Interviewer: A phenylalanine juts from a helix beside a patch of leucines on our target, a VapC family toxin of a type II toxin-antitoxin system from Leptospiraceae.

The target sequence is: MRTILLDTQIILWFLLEDPKLPPIIKELCKEDQVRLLFHQVSLWEIQIKYDLGKLPLPEMPGYFLVNACIQSGLEKSVMQDEAIFFLTRLPNIHRDPFDRLLLSHAMINGWEFATTDEILKKYPVRILENIKT

The starting antibody Fv is: VH: QVQLVQSGAEVKKPGASVKVSCKAFGYIFTIHEIHWVRQAPGQGLEWVGWINPNSGETNYAQKFQGRVTMTRDTSISTAYMELSRLRSDDTAVYYCARFLLLAKAFNIWGQGTMVTVSS VL: DIQMTQSPSSVSASVGDRVTIACRASESVERSLNWYQQRPGKAPQLLIYAAKYLYSGVPSRFSGSGSGTDFTLTINSLQPEDFATYYCQQTESEPYTFGGGTKLEIK

In silico complex, binder last:
Amino acid sequence: MRTILLDTQIILWFLLEDPKLPPIIKELCKEDQVRLLFHQVSLWEIQIKYDLGKLPLPEMPGYFLVNACIQSGLEKSVMQDEAIFFLTRLPNIHRDPFDRLLLSHAMINGWEFATTDEILKKYPVRILENIKT
Amino acid sequence: QVQLVQSGAEVKKPGASVKVSCKAFGYIFTIHEIHWVRQAPGQGLEWVGWINPNSGETNYAQKFQGRVTMTRDTSISTAYMELSRLRSDDTAVYYCARFLLLAKAFNIWGQGTMVTVSS
Amino acid sequence: DIQMTQSPSSVSASVGDRVTIACRASESVERSLNWYQQRPGKAPQLLIYAAKYLYSGVPSRFSGSGSGTDFTLTINSLQPEDFATYYCQQTESEPYTFGGGTKLEIK
């Protein structure tokens, strides 16, 4: 059983079927032995970006977004106190609090982390390998 | 390759039934609703209804209630639309289309199936 | 049911022209408004969703605007491949209704 945490941008590309989505994610969503996770932290980030007018959504995310994730085969993960406390142990590579919380959750749970952001790949987390685009 | 492939053209007499198939490729069939839309020759688009391939739940436009039945077979990733008691004004191209929930839009369409109803 | 009214029903234009197509809903559809292009003999293809966002692979000469009841599709610098019929569609509430279409013809 592989458990893979998706960064926020990958969730959006997946749900909108954006061609920027790495093909490996589509392949993995078909596999019985793979769990693809969306995190409560990503719901928070998406809500903020929507309220700022920065997201291409037809309506307010809320449960509309959660339902889209679940219907697409993604599994919800929630905030863990231990991941918040673990933030002090993360290297100071960048400052985005959403990214750092996602990385912290992936690290404490031993999850693979799916991202195309080269900065996030510098953290000591199991990065999902990008296979041919 | 995400695509929907429909069954071939049909010619029917008034009073008969027709069943059009729509086979999904390149994605998990049960995730997205399949909607049916028809287009009479030279006319616009008319929504017929949808099926949820996971639950089998359906919803039909009132105009077709009682004459249309939508089904699916998840083992072969195929949706079906059956229209009964055909009339000449049912002559149209019938499209299946996949509803992309986050966009609330039909992002993938089948190629269409021409159904001709003539005496 | 939400009725969608498109205007004009047809338009003649030349390559390089700017074309604007209007769509009006009988009640607010907020931003749940899509535009489709249908080339002769082909299935419709999604151009724009959520009133203004280009679907993947759609050329940037297409743009959409509006919210509530009044929407527009604009094609900047018309190309030969843009001769088609354009439909708006609301997905705010079922039944998901389409406008009557706008046929774009070469002058």
């Amino acid at each position: 059983m592989r458990t893979i945490l998706l960064d926020t941008q990958i969730i959006l590309w997946f749900l909108l079927e954006d061609p920027k989505l790495p093909p490996i994610i589509k392949e993995l969503c078909k596999e019985d032995q793979v769990r693809l996770l969306f995190h409560q932290v990503s719901l928070w980030e998406i809500q903020i970006k929507y309220d700022l007018g920065k997201l291409p959504l037809p309506e307010m995310p809320g449960y509309f977004l959660v339902n889209a994730c679940i219907q697409s085969g993604l599994e919800k993960s929630v905030m863990q106190d231990e991941a918040i406390f673990f933030l002090t142990r993360l290297p100071n590579i960048h400052r985005d609090p959403f990214d750092r919380l996602l990385l912290s959750h992936a690290m404490i749970n031993g999850w693979e982390f799916a991202t195309t952001d080269e900065i996030l790949k510098k953290y000591p987390v199991r990065i999902l390998e990008n296979i041919k685009t | 390759q995400v695509q929907l492939v429909q069954s071939g053209a049909e010619v029917k007499k008034p009073g008969a039934s027709v069943k059009v198939s729509c086979k999904a490729f390149g994605y998990i069939f049960t995730i997205h609703e399949i909607h049916w839309v028809r287009q009479a020759p030279g006319q616009g688009l008319e929504w017929v209804g949808w099926i949820n391939p996971n639950s089998g739940e359906t919803n039909y436009a009132q105009k077709f209630q009682g004459r249309v039945t939508m089904t699916r077979d998840t083992s072969i990733s195929t949706a079906y639309m059956e229209l009964s008691r055909l009339r000449s004004d049912d002559t149209a191209v019938y499209y299946c289309a996949r509803f992309l929930l986050l966009a609330k839009a039909f992002n993938i369409w089948g190629q269409g199936t021409m159904v001709t109803v003539s005496s | 049911d939400i009725q969608m009214t498109q205007s004009p029903s047809s338009v003649s234009a030349s390559v390089g022209d700017r074309v604007t197509i209007a769509c009006r809903a009988s009640e607010s559809v907020e931003r749940s408004l899509n535009w489709y292009q249908q080339r002769p003999g082909k299935a419709p293809q999604l151009l724009i969703y959520a009133a203004k966002y280009l679907y993947s692979g759609v050329p940037s000469r297409f743009s959409g605007s509006g919210s509530g009841t009044d929407f527009t599709l604009t094609i900047n610098s018309l190309q030969p491949e843009d001769f088609a019929t354009y439909y708006c569609q609301q997905t705010e509430s079922e039944p998901y209704t389409f406008g009557g279409g706008t046929k774009l013809e070469i002058k």

Designer: All the structures and binding outcomes here are computed predictions, not measurements. Numbering is sequential along each chain. I label binder residues heavy or light, and unlabelled ones belong to the target.

Interviewer: Would trading the starting design for heavy R98→N + light Y53→W improve our hit?

Designer: No, it's predicted to be a lateral change. Heavy 98, in CDR-H3, loses its salt bridge to E17. In CDR-L2, the tryptophan rests against L55 and P56 without tyrosine's hydrogen bond to the L55 backbone. The start remains the current lead.

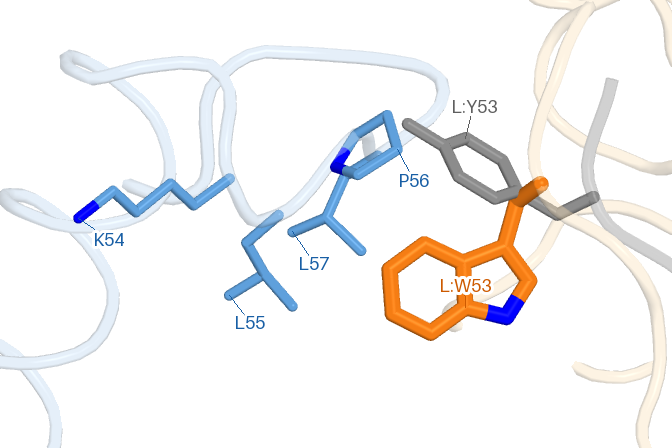
Light Y53→W is shown near L55 and P56, with the old side chain gray, the new one orange and target residues blue. The close-ups each come from a single predicted structure, whose polar contacts are dashed; the description keeps to bonds found in a majority of the models.

Interviewer: Would heavy I31→S + heavy L102→W make the binder better?

Designer: Probably not; it looks far worse. Heavy I31, in CDR-H1, lies against Q71 and S72, while heavy L102, in CDR-H3, nestles among L15, L16, L57, F64 and A68. The variant has no reliable placement, and this pair can't separate the blame.

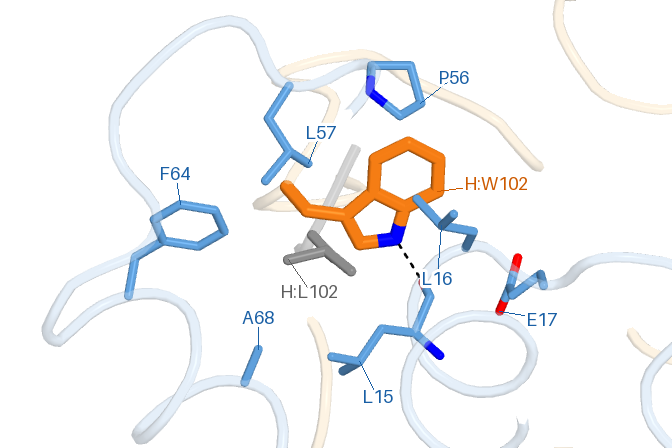
Heavy L102→W is shown with L15, L16, L57 and F64.

Interviewer: Is heavy L102→Y alone affinity-enhancing, affinity-reducing or neutral?

Designer: Strongly affinity-reducing, by prediction. Leucine's hydrophobic contacts give way to an uncertain pose. I infer that the pocket poorly accommodates a larger ring with a polar tip.

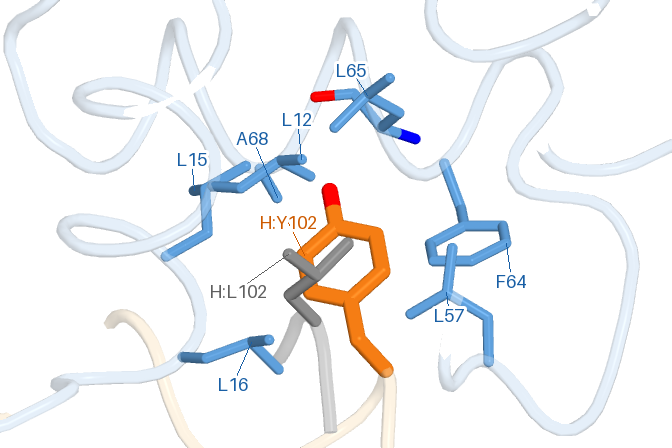
Heavy L102→Y is shown among L15, L16, L57, F64 and A68.

Interviewer: How do you rate light A50→L?

Designer: Very harmful, most likely. This CDR-L2 alanine sits against P58, and with leucine no dependable complex emerges. Branching near the backbone may fit badly here, though the contacts don't establish that.

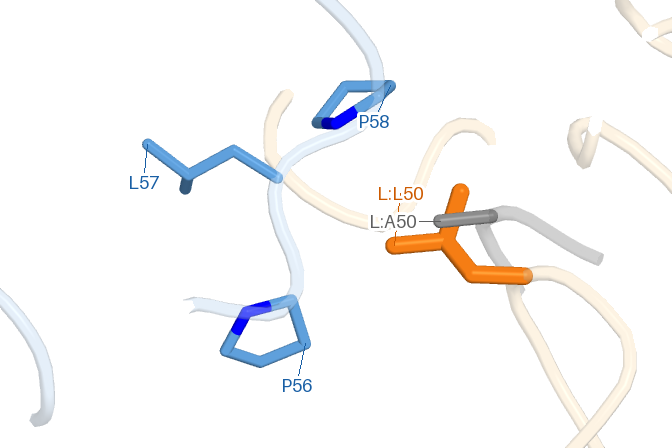
Light A50→L is shown beside P56, L57 and P58.

Interviewer: Does heavy L102→V + light Y49→V improve recognition?

Designer: No, predicted recognition worsens sharply. Heavy L102 fills the pocket and light Y49, a framework residue, covers L16 and P56. Shorter valines might leave gaps, but the variant's placement is too uncertain to tell.

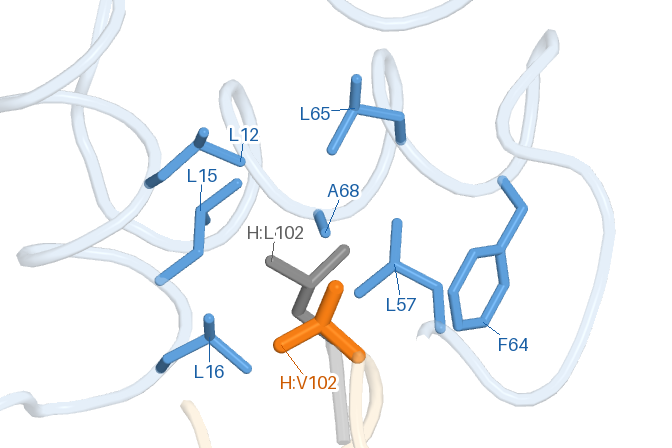
Heavy L102→V is shown with L15, L16, L57 and F64.

Interviewer: Suppose heavy G26→D were present. Would the binder be poorer?

Designer: No, it's expected to be about as good. Neither residue at this CDR-H1 position keeps hold of the target, which may explain the tolerance.

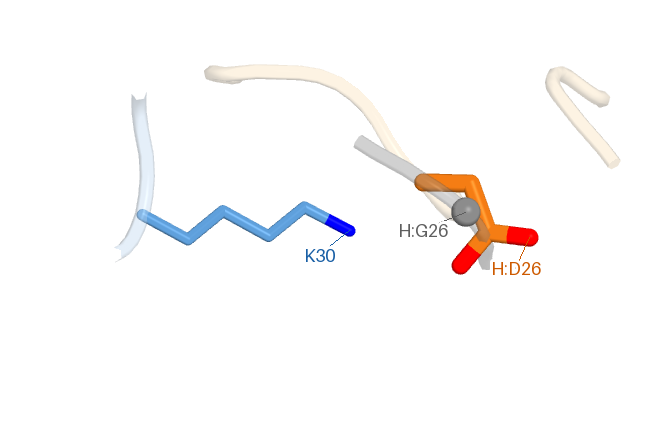
Heavy G26→D is shown with K30.

Interviewer: Would moving to heavy L101→S + light R31→L improve our hit?

Designer: No, the modelled change is lateral. In CDR-H3, serine only grazes F64 and A68, which leucine leans on. In CDR-L1, leucine meets P58 just as arginine does. The start is still the current lead.

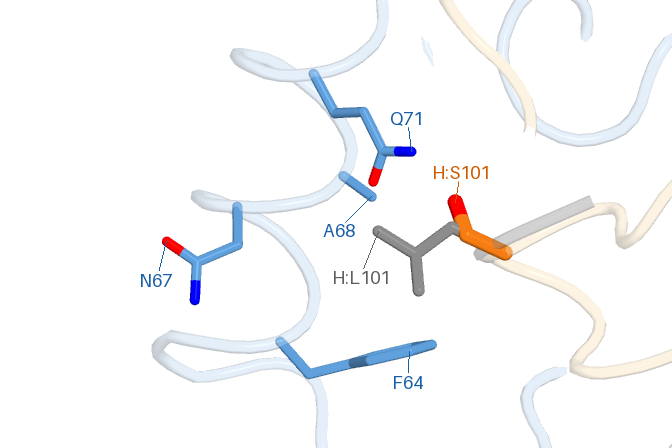
Heavy L101→S is shown near F64, A68 and Q71.

Interviewer: Would heavy A103→L make the binder better?

Designer: Probably, yes, and it becomes the current lead. This CDR-H3 alanine only brushes L16 and P58, whereas leucine settles against L16. Burying more hydrophobic surface may help, although contacts around E17 and K30 also rearrange.

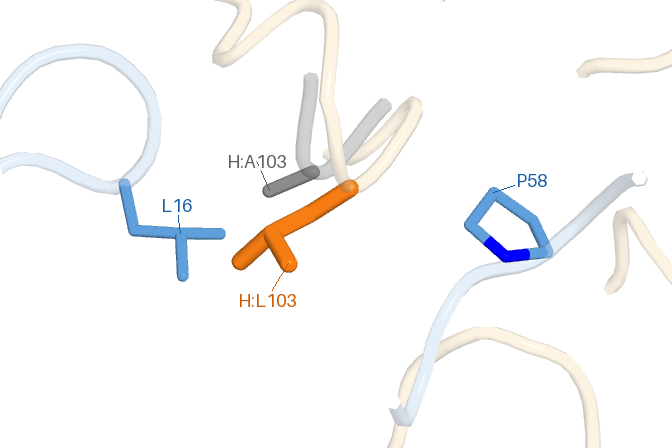
Heavy A103→L is shown with L16 and P58.

Interviewer: How would you classify heavy L101→Y + heavy L103→Y?

Designer: Affinity-reducing, as computed. Heavy Y101 keeps F64 but lacks the A68 contact, and heavy Y103 reaches L57 as well as L16. The binder shifts, drawing heavy I28 off K26 and C29, perhaps to make room for the rings.

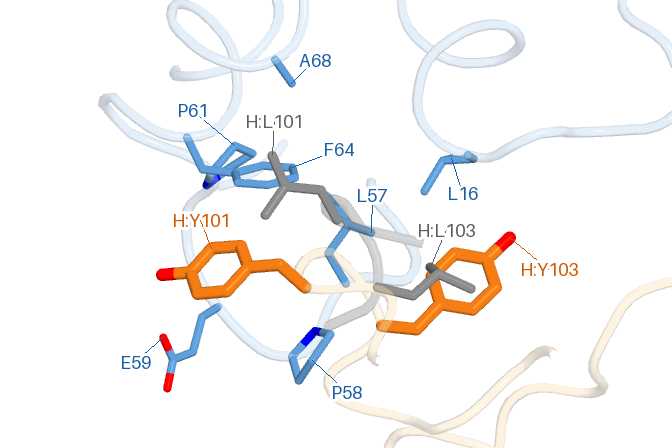
Heavy L101→Y + heavy L103→Y is shown with L16, L57, F64 and A68.

Interviewer: How do you rate heavy R98→N + light Y49→R?

Designer: Most likely very harmful. The swaps remove the salt bridge to E17 and a ring that lies on P56 and hydrogen-bonds to its backbone. No trustworthy pose remains. Heavy R98→N is tolerated in the first variant, so I suspect light R49, but the backgrounds differ.

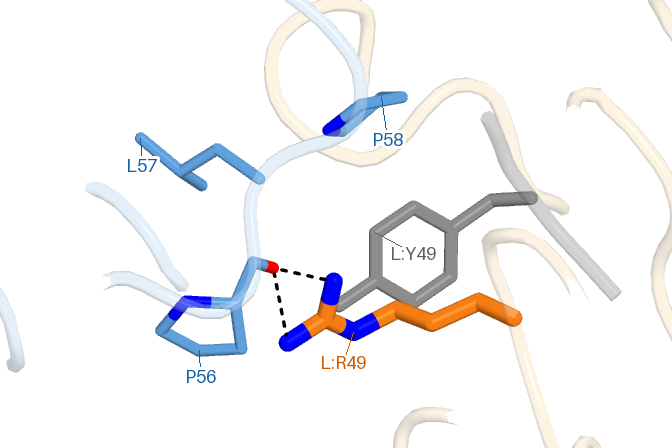
Light Y49→R is shown beside P56, L57 and P58.

Interviewer: Does heavy L103→Y on its own improve recognition?

Designer: No, modelled recognition gets far worse. Leucine rests on L16, while the tyrosine variant can't be placed reliably. The ring may crowd that spot, though the contacts don't explain why it fares less badly alongside heavy Y101.

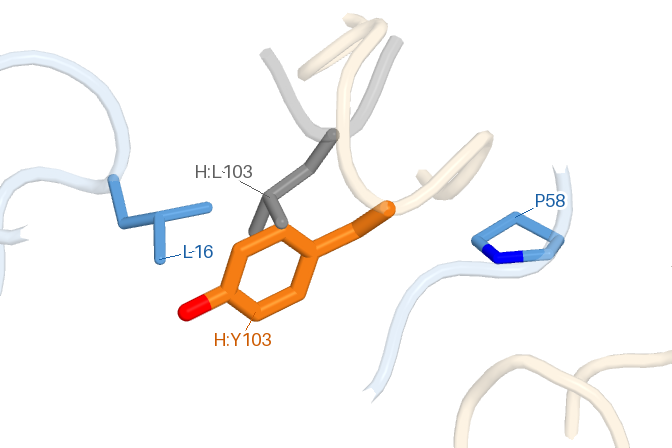
Heavy L103→Y is shown with L16 and P58.

Interviewer: With heavy R98→F + light A50→Y, would the binder be poorer?

Designer: Yes, it's predicted to be poorer. Heavy F98 loses hold of E17, and light Y50 still meets P58, but in a shifted pose. Since tyrosine finds a placement at light 50 and leucine doesn't, size alone seems not to govern that position.

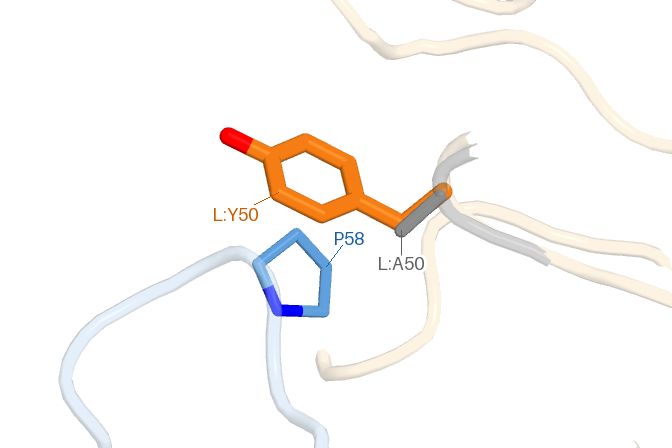
Light A50→Y is shown beside P58, with the old binder overlaid on the new pose.

Interviewer: Would replacing the current lead with the heavy I31→R variant improve our hit?

Designer: Yes, a predicted improvement, and it's carried forward with heavy L103. In the outgoing lead, isoleucine touches F14 and S72. Arginine lies along S72 and G73 and hydrogen-bonds to the backbones of C29 and S72, while its own backbone bonds to Q71. A long hydrogen-bond donor plausibly suits the exposed carbonyls near a helix end.

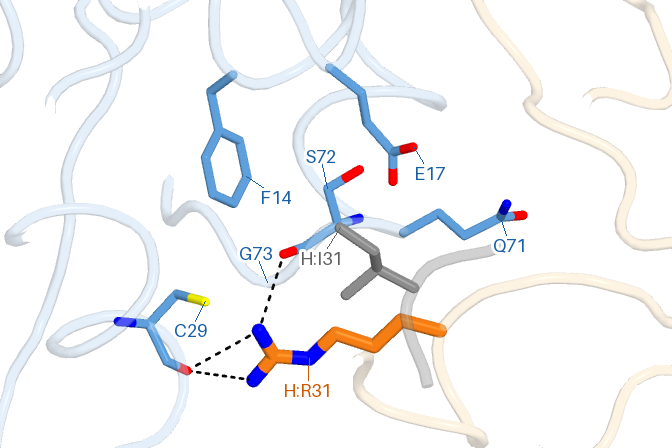
Heavy I31→R is shown with C29, Q71, S72 and G73.

Interviewer: Would heavy L102→R make the binder better?

Designer: Probably not; it looks much worse. Leucine's seat among L15, L16, L57 and F64 is lost, with no convincing pose to replace it. Burying a charge there is presumably costly.

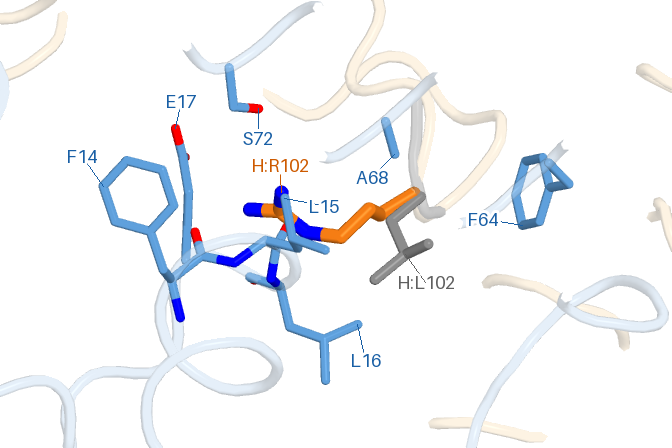
Heavy L102→R is shown with L15, L16 and F64, the variant overlaid on the earlier design's pose.

Interviewer: How would you classify heavy R98→T + light S32→R?

Designer: Strongly affinity-reducing, in the prediction. Light S32, in CDR-L1, only skims P58, and arginine there gains a salt bridge to E59. But heavy T98 loses the bridge to E17, the binder moves, and heavy R31 loses its bonds to C29 and Q71. A new charge pair needn't mean a better interface.

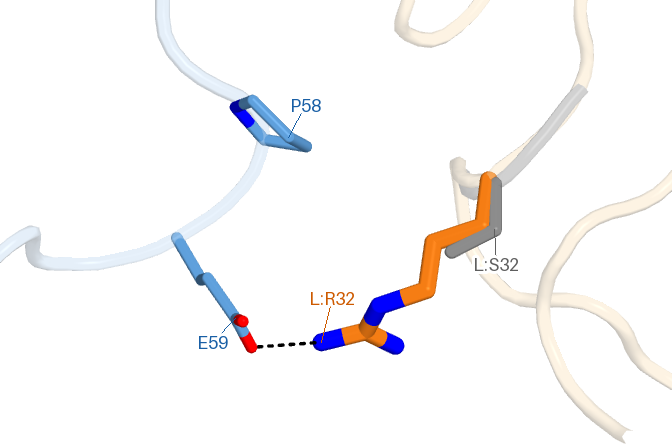
Light S32→R is shown with P58 and E59, the old binder overlaid on the new pose.

Interviewer: How do you rate heavy R31→L?

Designer: Very harmful, most likely. Leucine touches Q71, but its side chain can't donate hydrogen bonds to C29 or S72. That supports the idea that arginine's polar tip matters here.

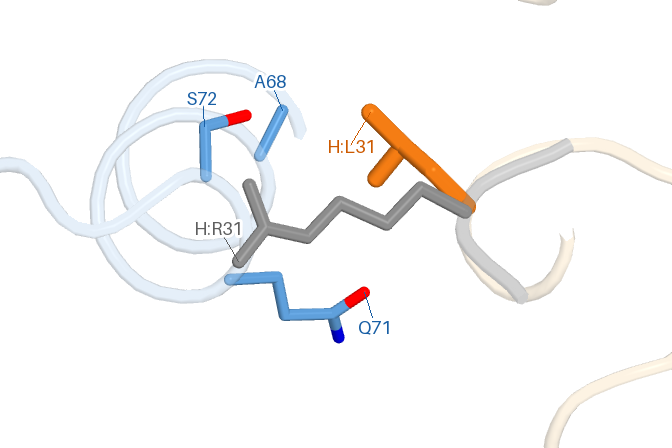
Heavy R31→L is shown with Q71 and S72, the old binder overlaid on the new pose.

Interviewer: Does heavy L103→A + light Y53→V improve recognition?

Designer: Yes, predicted recognition improves, and both swaps are kept. By now heavy L103 only brushes L16 and P58, as alanine does. Light V53 stays on P56 without the bond to L55, and light Y49 lets go of P56. Meanwhile heavy L100 gains contact with L16, heavy L101 with Q71, and heavy L102 with A68. CDR-H3 may seat better, but neither swap can take the credit alone.

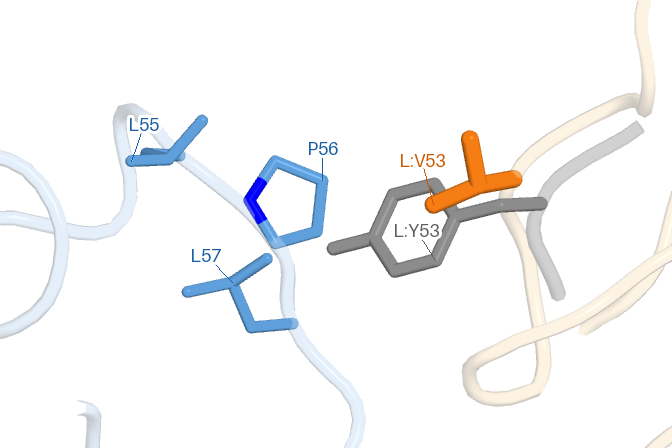
Light Y53→V is shown beside L55, P56 and L57.

Interviewer: Which design is best overall?

Designer: That last variant, which is predicted to bind far better than the start, with a confidently modelled interface. With heavy 103 back to alanine, its net changes are heavy I31→R + light Y53→V.

Its sequence is: VH: QVQLVQSGAEVKKPGASVKVSCKAFGYIFTRHEIHWVRQAPGQGLEWVGWINPNSGETNYAQKFQGRVTMTRDTSISTAYMELSRLRSDDTAVYYCARFLLLAKAFNIWGQGTMVTVSS VL: DIQMTQSPSSVSASVGDRVTIACRASESVERSLNWYQQRPGKAPQLLIYAAKVLYSGVPSRFSGSGSGTDFTLTINSLQPEDFATYYCQQTESEPYTFGGGTKLEIK

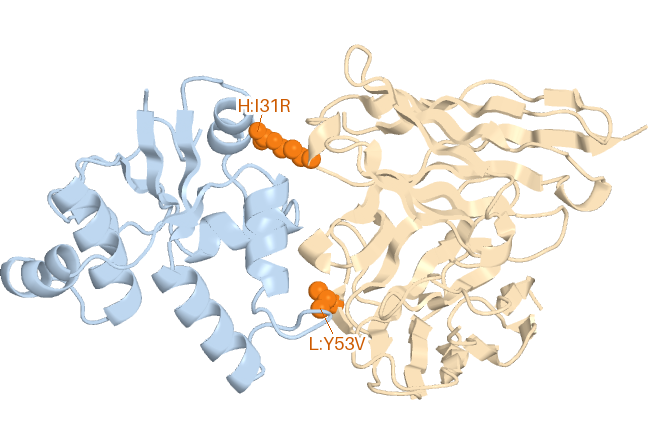
The whole final complex shows the target in pale blue and the binder in pale orange, with side chains that differ from the start as orange spheres.

Interviewer: So what does this target want from a binder?

Designer: The predictions favor a hydrophobic centre with polar anchors around it. Heavy L102 fills the pocket of L15, L16, L57, F64 and A68, flanked by heavy L100 and the apparently more tolerant heavy L101. Heavy 31 does best with arginine, reaching the backbones of C29 and S72. Heavy R98 and heavy K104 pair with E17 and E59, though no variant tests either bridge alone. Along the loop from P56 to P58, the favored design uses compact light A50 and light V53, with light Y49 on L16 nearby.

The predictions argue against tyrosine or arginine at heavy 102, and tryptophan and valine there also fare badly in paired swaps. They likewise disfavor tyrosine at heavy 103 and leucine at light 50 or heavy 31.